# Nanobody side chains at the surface of a PTS EIIB domain

The target is a PTS EIIB type-2 domain-containing protein from Eubacteriales.

Target sequence: MGRTVKLMVACGSGIATSTHAASIVQEYMDERKIPISIMTCSVQDLANRLTGCDVILSTAQVSFESGLPVFNGVPLLTGVGDEELLEKLAEKIKEISEKN

Starting nanobody, numbered sequentially along the chain: QVQLQESGGGLVQAGGSLRLSCTTSGFTSDTYTDSWFRQAPGEEREFVGAIFSGDDATDYADSVEGRFTISRDNAKNTFYLQMNSLKTEDTAVYYCARLDWVEVGGRLRKGRRVWGQGTQVTVSS

Here is the predicted structure of the unmutated complex.
Amino acid sequence: MGRTVKLMVACGSGIATSTHAASIVQEYMDERKIPISIMTCSVQDLANRLTGCDVILSTAQVSFESGLPVFNGVPLLTGVGDEELLEKLAEKIKEISEKN
Amino acid sequence: QVQLQESGGGLVQAGGSLRLSCTTSGFTSDTYTDSWFRQAPGEEREFVGAIFSGDDATDYADSVEGRFTISRDNAKNTFYLQMNSLKTEDTAVYYCARLDWVEVGGRLRKGRRVWGQGTQVTVSS
């Protein structure tokens, strides 16, 4: 079992959207026994919140170069394409977890 | 039975405006995501925007941000897509959708997703 990956979940408006997306990811990873640490913020704050983060999941466009993998979180909120997104996210998280 | 029904589509010149409506009926959940998608001929269905129950927070696709606005009227069981500054690339069949969220053991889980039948929007140059 590798290290715990730190995921930042960002949304463009409302705390409810980032909380919903984070809850979905947490449930998916718990079921598959993938250890993660999830934080939430607005997209406005994202550039100032990246310390210690490994992966970004955002429902809004990230307008700056973060140097981190960025995933589109909208499918988690609409339920369209969400399984494919979660599979790709889990694959990336496992990859990061197994590296130093 | 749960139903979604779109209305308000039509033909409009570029730069114009349209307002779409989606009437919802038969839903019992208090937690849900209402959304708009669109599909042009030969293309995959594309997310346009969403509005969330409770706090009415919204999110939009980059291609429509600043031009489209989603709103809700709970008394009429209806949510809307206000489309301004329309472009020819906005031509598509527009679908409304609702995803219910179901609380199980204190956690929200994905419930029923329902689609409307679609309404055509055509933007002429």

All structures and binding changes here are computed predictions, not laboratory measurements.

## Contacts across the three CDRs

The first candidate combines S35H in CDR1 with D55M in CDR2. S35 only grazes target T78, and D55 lies lightly against target G14, I15 and A16. Predicted affinity is essentially unchanged. H35 hydrogen-bonds to the T78 backbone and M55 meets target S13 and A16, but several framework contacts disappear, perhaps cancelling the gains. The start remains the parent sequence, the best design so far.

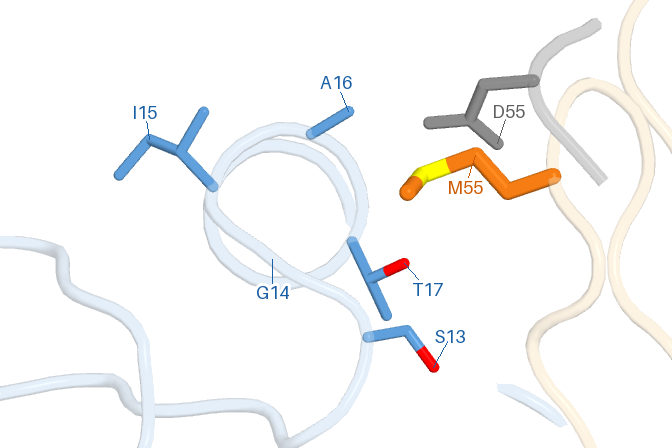
D55M beside target S13 through T17, with the old side chain gray, the new one orange and target residues blue. Throughout, dashed lines are the polar contacts of just the one model drawn; the description keeps to bonds found in a majority of the models.

Next is R107Y in CDR3, where the arginine forms a salt bridge with target E27. The result is a comparable predicted binder, and it is not kept. The tyrosine rests against E27 and hydrogen-bonds to target D30, apparently a fair exchange for the charge pair.

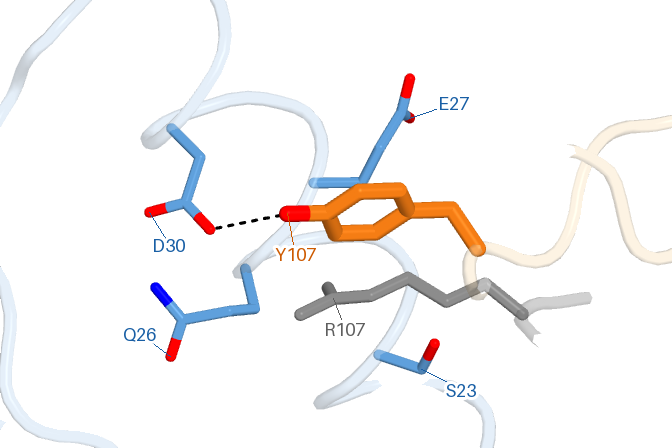
R107Y near target S23, Q26, E27 and D30.

T31R replaces a CDR1 threonine that just brushes target H20. Predicted affinity holds about level, so T31 stays. The arginine engages H20 no more closely, suggesting that this position is peripheral.

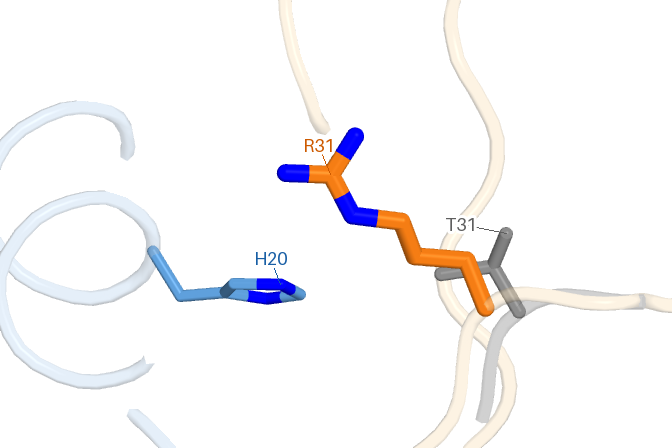
T31R next to target H20.

## The target's H20–E27 helix and L77 patch

The next candidate carries S35N, R107N and L108P. In the parent sequence, S35 skims target T78, R107 pairs with target E27, and L108 leans on target H20. Predicted affinity increases, and all three replacements carry forward.

P108 spreads across target H20, S23 and I24, N107 touches E27 without a salt bridge, and N35 remains marginal. Binder D55 and K110 also gain hydrogen bonds, to target T17 and the G79 backbone respectively. Proline may fit the helix face while stiffening CDR3, although this combination cannot single it out.

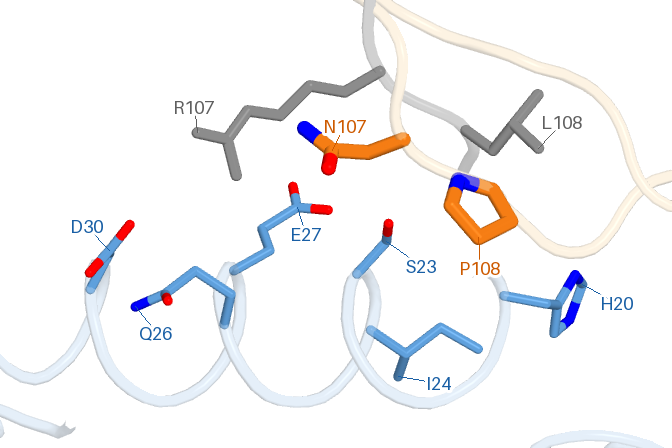
L108P and R107N along target H20, S23, I24 and E27.

N107Y and R109H both alter neighbors of target E27, which touches N107 and forms a salt bridge with R109. This is a better predicted binder and becomes the parent sequence. Y107 lies against target S23 and E27, while H109 contacts E27 and hydrogen-bonds to it. Rings covering the helix surface seem to serve well without a salt bridge, though the two contributions are not separated.

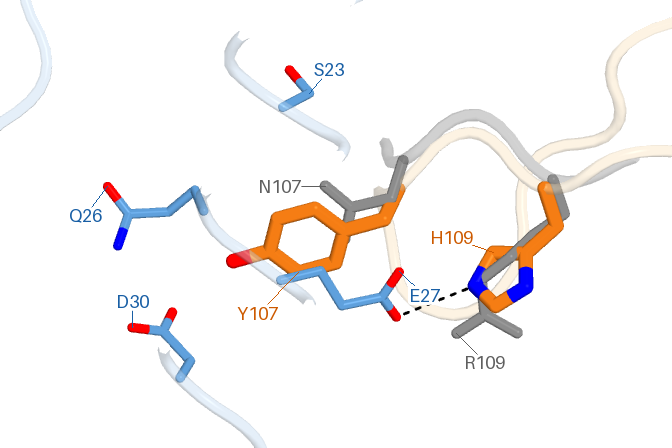
N107Y and R109H with target S23, Q26, E27 and D30.

T33N, D55G and R113E change one residue in each CDR. T33 hydrogen-bonds to the backbone of target L77, D55 to that of target I15 and A16, and R113 loosely borders target T78 through V80. Predicted affinity decreases sharply, and the candidate is dropped. No reliable binding arrangement emerges, so there are no new contacts to interpret. Losing backbone hydrogen bonds is one plausible cause.

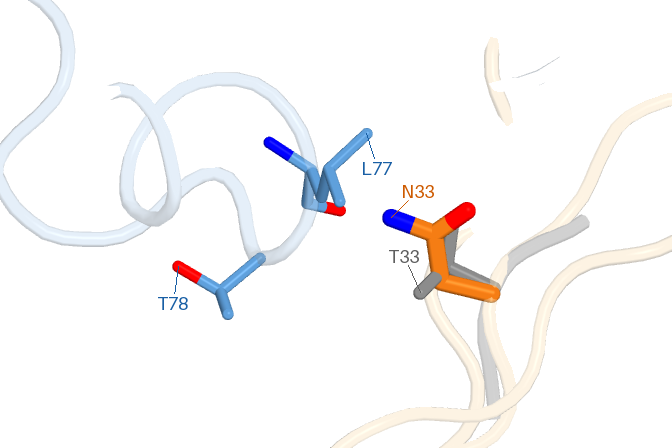
T33N overlaid on the parent sequence's pose, beside target L77 and T78.

Now take W101F with Y107R. W101 spans target H20, I24, L76 and L77, and Y107 covers target S23 and E27. The pair makes a poorer predicted binder and is set aside. F101 reaches only H20 and I24, while R107 forms salt bridges with target E27 and D30. Since arginine and tyrosine are interchangeable at 107 in the starting background, the smaller ring's lost leucine contacts are the likelier explanation.

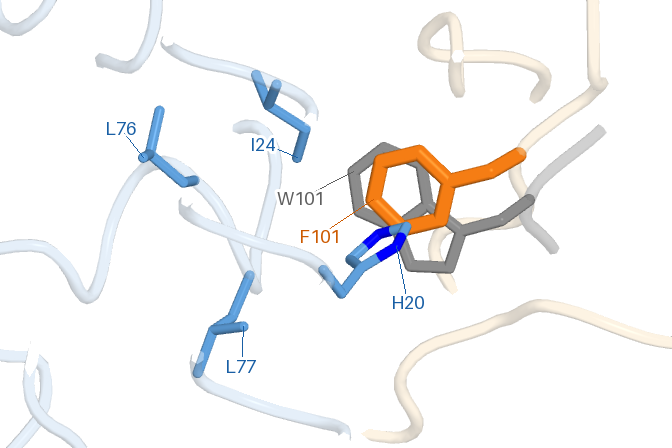
W101F among target H20, I24, L76 and L77.

N35S restores the starting serine where the asparagine makes only glancing contact with target T78. Predicted affinity increases, giving a new parent sequence. S35 has no consistent target contact, but binder T33 now settles against target L77. The smaller side chain may help indirectly by making room. It also suggests that the earlier triple replacement owes its gain to the CDR3 changes.

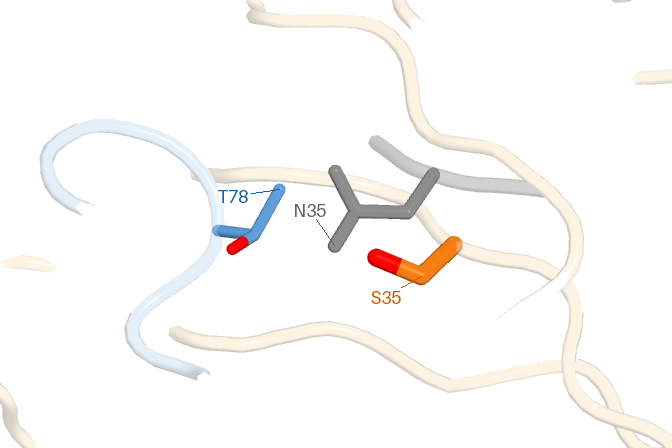
N35S near target T78.

T33I and Y107W come next. T33 both touches target L77 and bonds to its backbone, also contacting T78, while Y107 lies along target S23, Q26 and E27. The outcome is a far poorer predicted binder, which is discarded. Its placement on the target is uncertain. Isoleucine keeps threonine's branching but lacks its hydroxyl, which could matter, as could tryptophan's bulk.

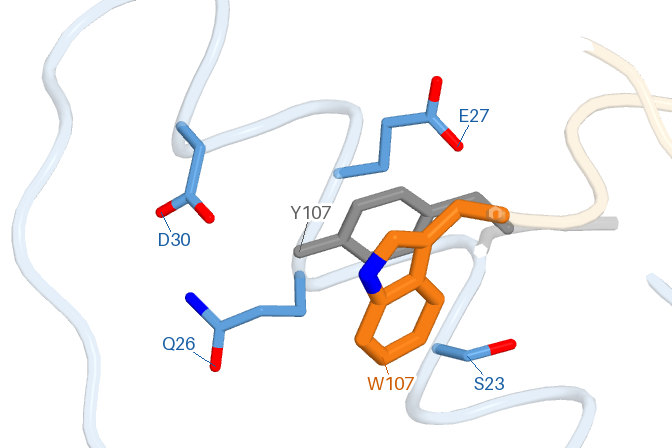
Y107W beside target S23, Q26, E27 and D30.

## The middle of CDR3 and its neighbors

Another candidate joins L99A, W101F and P108L. L99 brushes target T78 and G79, W101 bridges target H20 and I24 to L76 and L77, and P108 sits on target H20, S23 and I24. A large decrease in predicted affinity leaves the parent sequence in place.

A99 touches T78, but F101 retains only I24 and L77. L108 contacts H20 and bonds to S23 through its own backbone, giving up I24. Binder F52 also loses target H20, and binder D55 its bond to target T17. Thinner coverage of the central surface probably contributes.

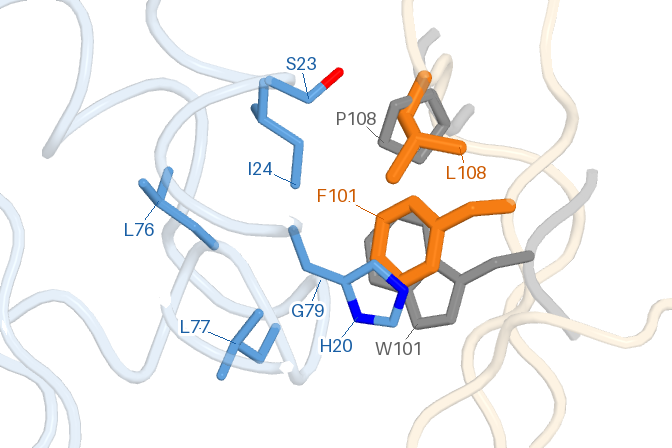
W101F and P108L with target H20, S23, I24, L76 and L77.

P108N and K110N replace that same proline and a lysine that touches target G79 and forms a salt bridge with target D82. Predicted affinity decreases steeply, and neither is kept. The nanobody shifts: N108 ends up faintly touching D82, N110 has no regular partner, and binder Y107 moves onto target Y28 and L86. Removing the helix contact and the charge pair together seems to let CDR3 slide.

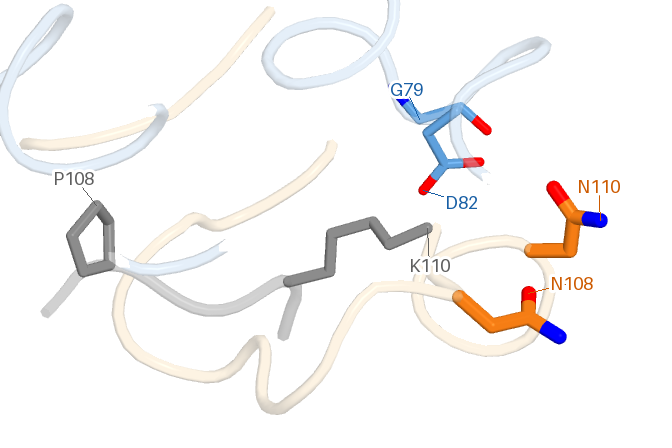
P108N and K110N near target G79 and D82, with the previous binder superimposed on the new pose.

In the candidate with T33L and R113N, both original residues hydrogen-bond to the target backbone, T33 at L77 and R113 at T78. It is a much poorer predicted binder and goes no further. The complex is too uncertain to read, but leucine cannot supply threonine's side-chain hydrogen bond. Suspicion of position 33 grows, though it is never changed alone here.

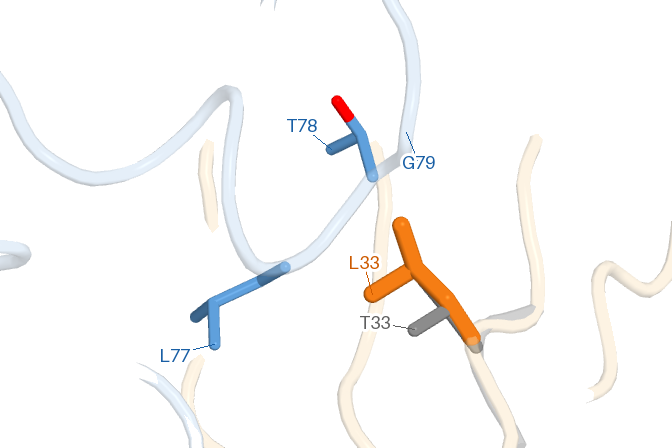
T33L placed on the parent sequence's pose, by target L77, T78 and G79.

Y107E, P108N and K110R alter the tyrosine and proline lining the target helix from H20 to E27, plus the lysine paired with target D82. Predicted affinity decreases greatly, so the parent sequence stands. With no dependable pose, the cause is conjecture: glutamate may be repelled by target E27 and D30, and asparagine lacks proline's rigidity.

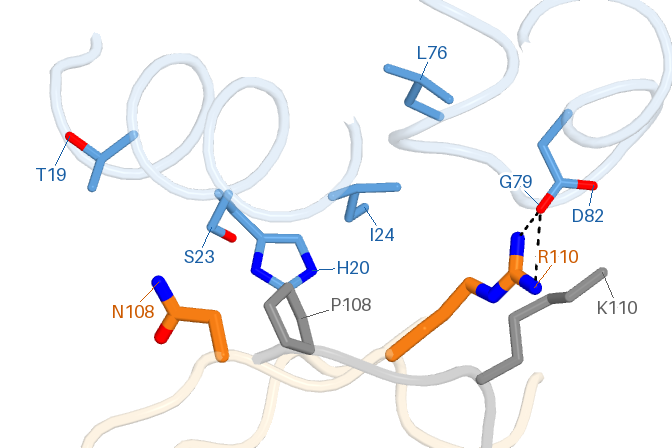
P108N and K110R with target H20, S23, I24, G79 and D82.

A57Y, W101N and H109N follow. A57 in CDR2 touches target T17, W101 covers the patch around target I24 and L77, and H109 bonds to target E27. This candidate is a far poorer predicted binder and is not retained. Its binding mode is unresolved. Putting a small polar amide on a largely hydrophobic patch is probably costly, although either other replacement could contribute.

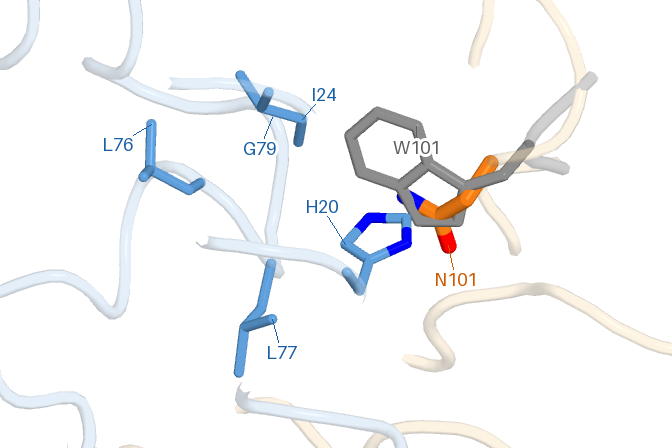
W101N mapped onto the parent sequence's pose, among target H20, I24, L76 and L77.

P108F alone changes the residue seated on target H20, S23 and I24. Predicted affinity decreases by a wide margin, and proline stays. Despite its size, phenylalanine contacts only H20, and binder F47 and R113 lose interactions with target T78. Here the effect belongs to one position, which appears to need proline's compact shape or backbone constraint more than hydrophobic bulk.

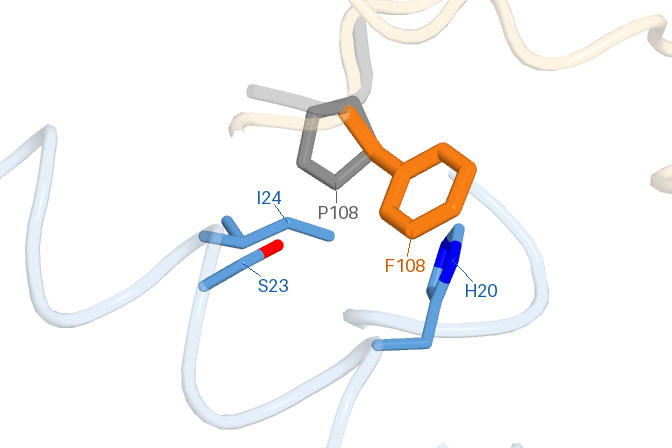
P108F against target H20, S23 and I24.

## The flanks near target V80 and A16

L99V and R113L sit at opposite ends of CDR3. L99 makes faint contact with target T78 and G79, and R113 hydrogen-bonds to the T78 backbone. Together the replacements increase predicted affinity, and both enter the parent sequence. V99 rests on T78 and L113 on target V80, while framework F37 and F47 gain contacts with target T78 and V74 respectively. A closer nonpolar fit seems to outweigh the lost hydrogen bond.

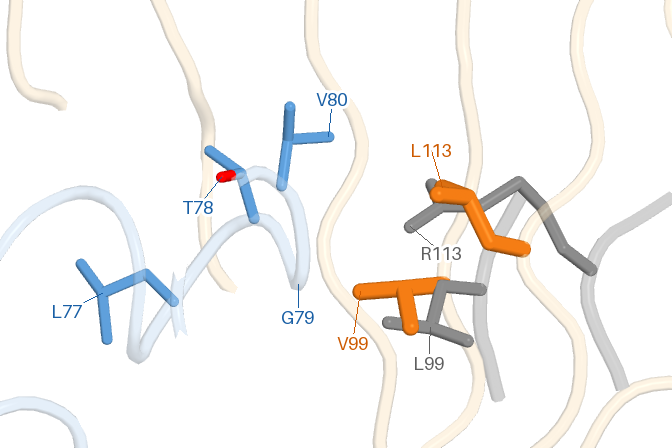
R113L and L99V beside target L77 through V80.

D55G and Y107D replace an aspartate bonded to the backbone of target A16 and the tyrosine along target S23, Q26 and E27. The result is a much poorer predicted binder, so both are left out. No trustworthy pose is available. Glycine removes a carboxylate suited to the backbone NH groups at the start of a helix, and D107 would face acidic target residues. Either could be responsible.

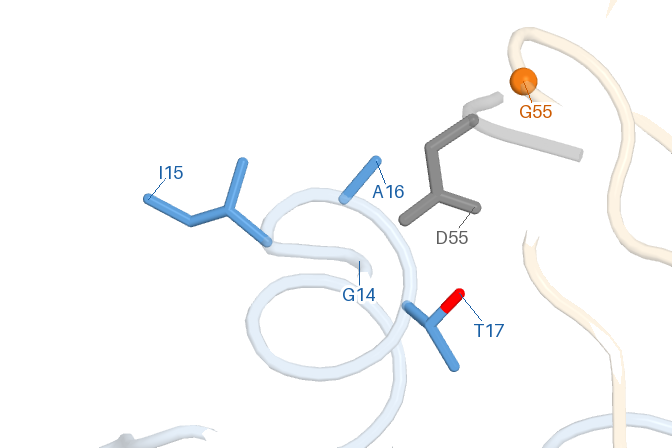
D55G overlaid on the parent sequence's pose, near target G14 through T17.

## The interface as a whole

The best design carries L99V, R107Y, L108P, R109H and R113L. It is a far better predicted binder than the start, with a confidently modelled interface.

Its sequence: QVQLQESGGGLVQAGGSLRLSCTTSGFTSDTYTDSWFRQAPGEEREFVGAIFSGDDATDYADSVEGRFTISRDNAKNTFYLQMNSLKTEDTAVYYCARVDWVEVGGYPHKGRLVWGQGTQVTVSS

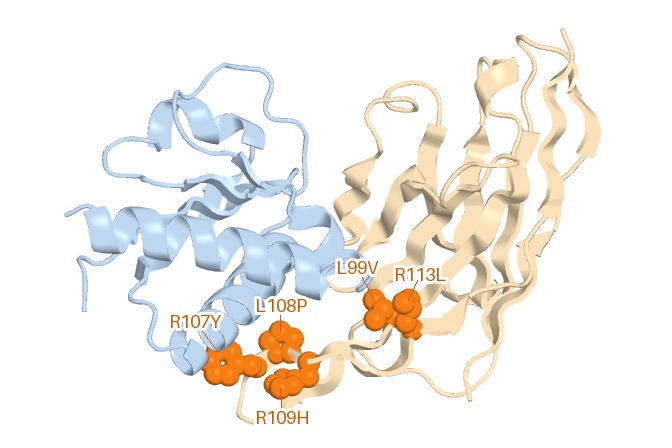
The final complex, with the target pale blue, the binder pale orange and side chains that differ from the start as orange spheres.

The predictions favor a large aromatic at binder position 101, where tryptophan links target H20 and I24 to L76 and L77, and a compact proline at 108 against the helix. Tyrosine at 107 and histidine at 109 suit the surface around target E27. Aliphatic residues at 99 and 113 join framework F37, F47 and W115 over target V74, T78 and V80.

They also favor a small serine at binder position 35 and keeping the polar anchors: T33 to the target L77 backbone, D55 to the target A16 backbone, and K110 to target D82. Support for those anchors comes only from combined replacements.

Changes to avoid in the binder, on the same predictions, are replacing P108, shrinking W101, disturbing the anchors and placing an acid at 107. Of these, the warning about P108 is the firmest, because a single replacement isolates it.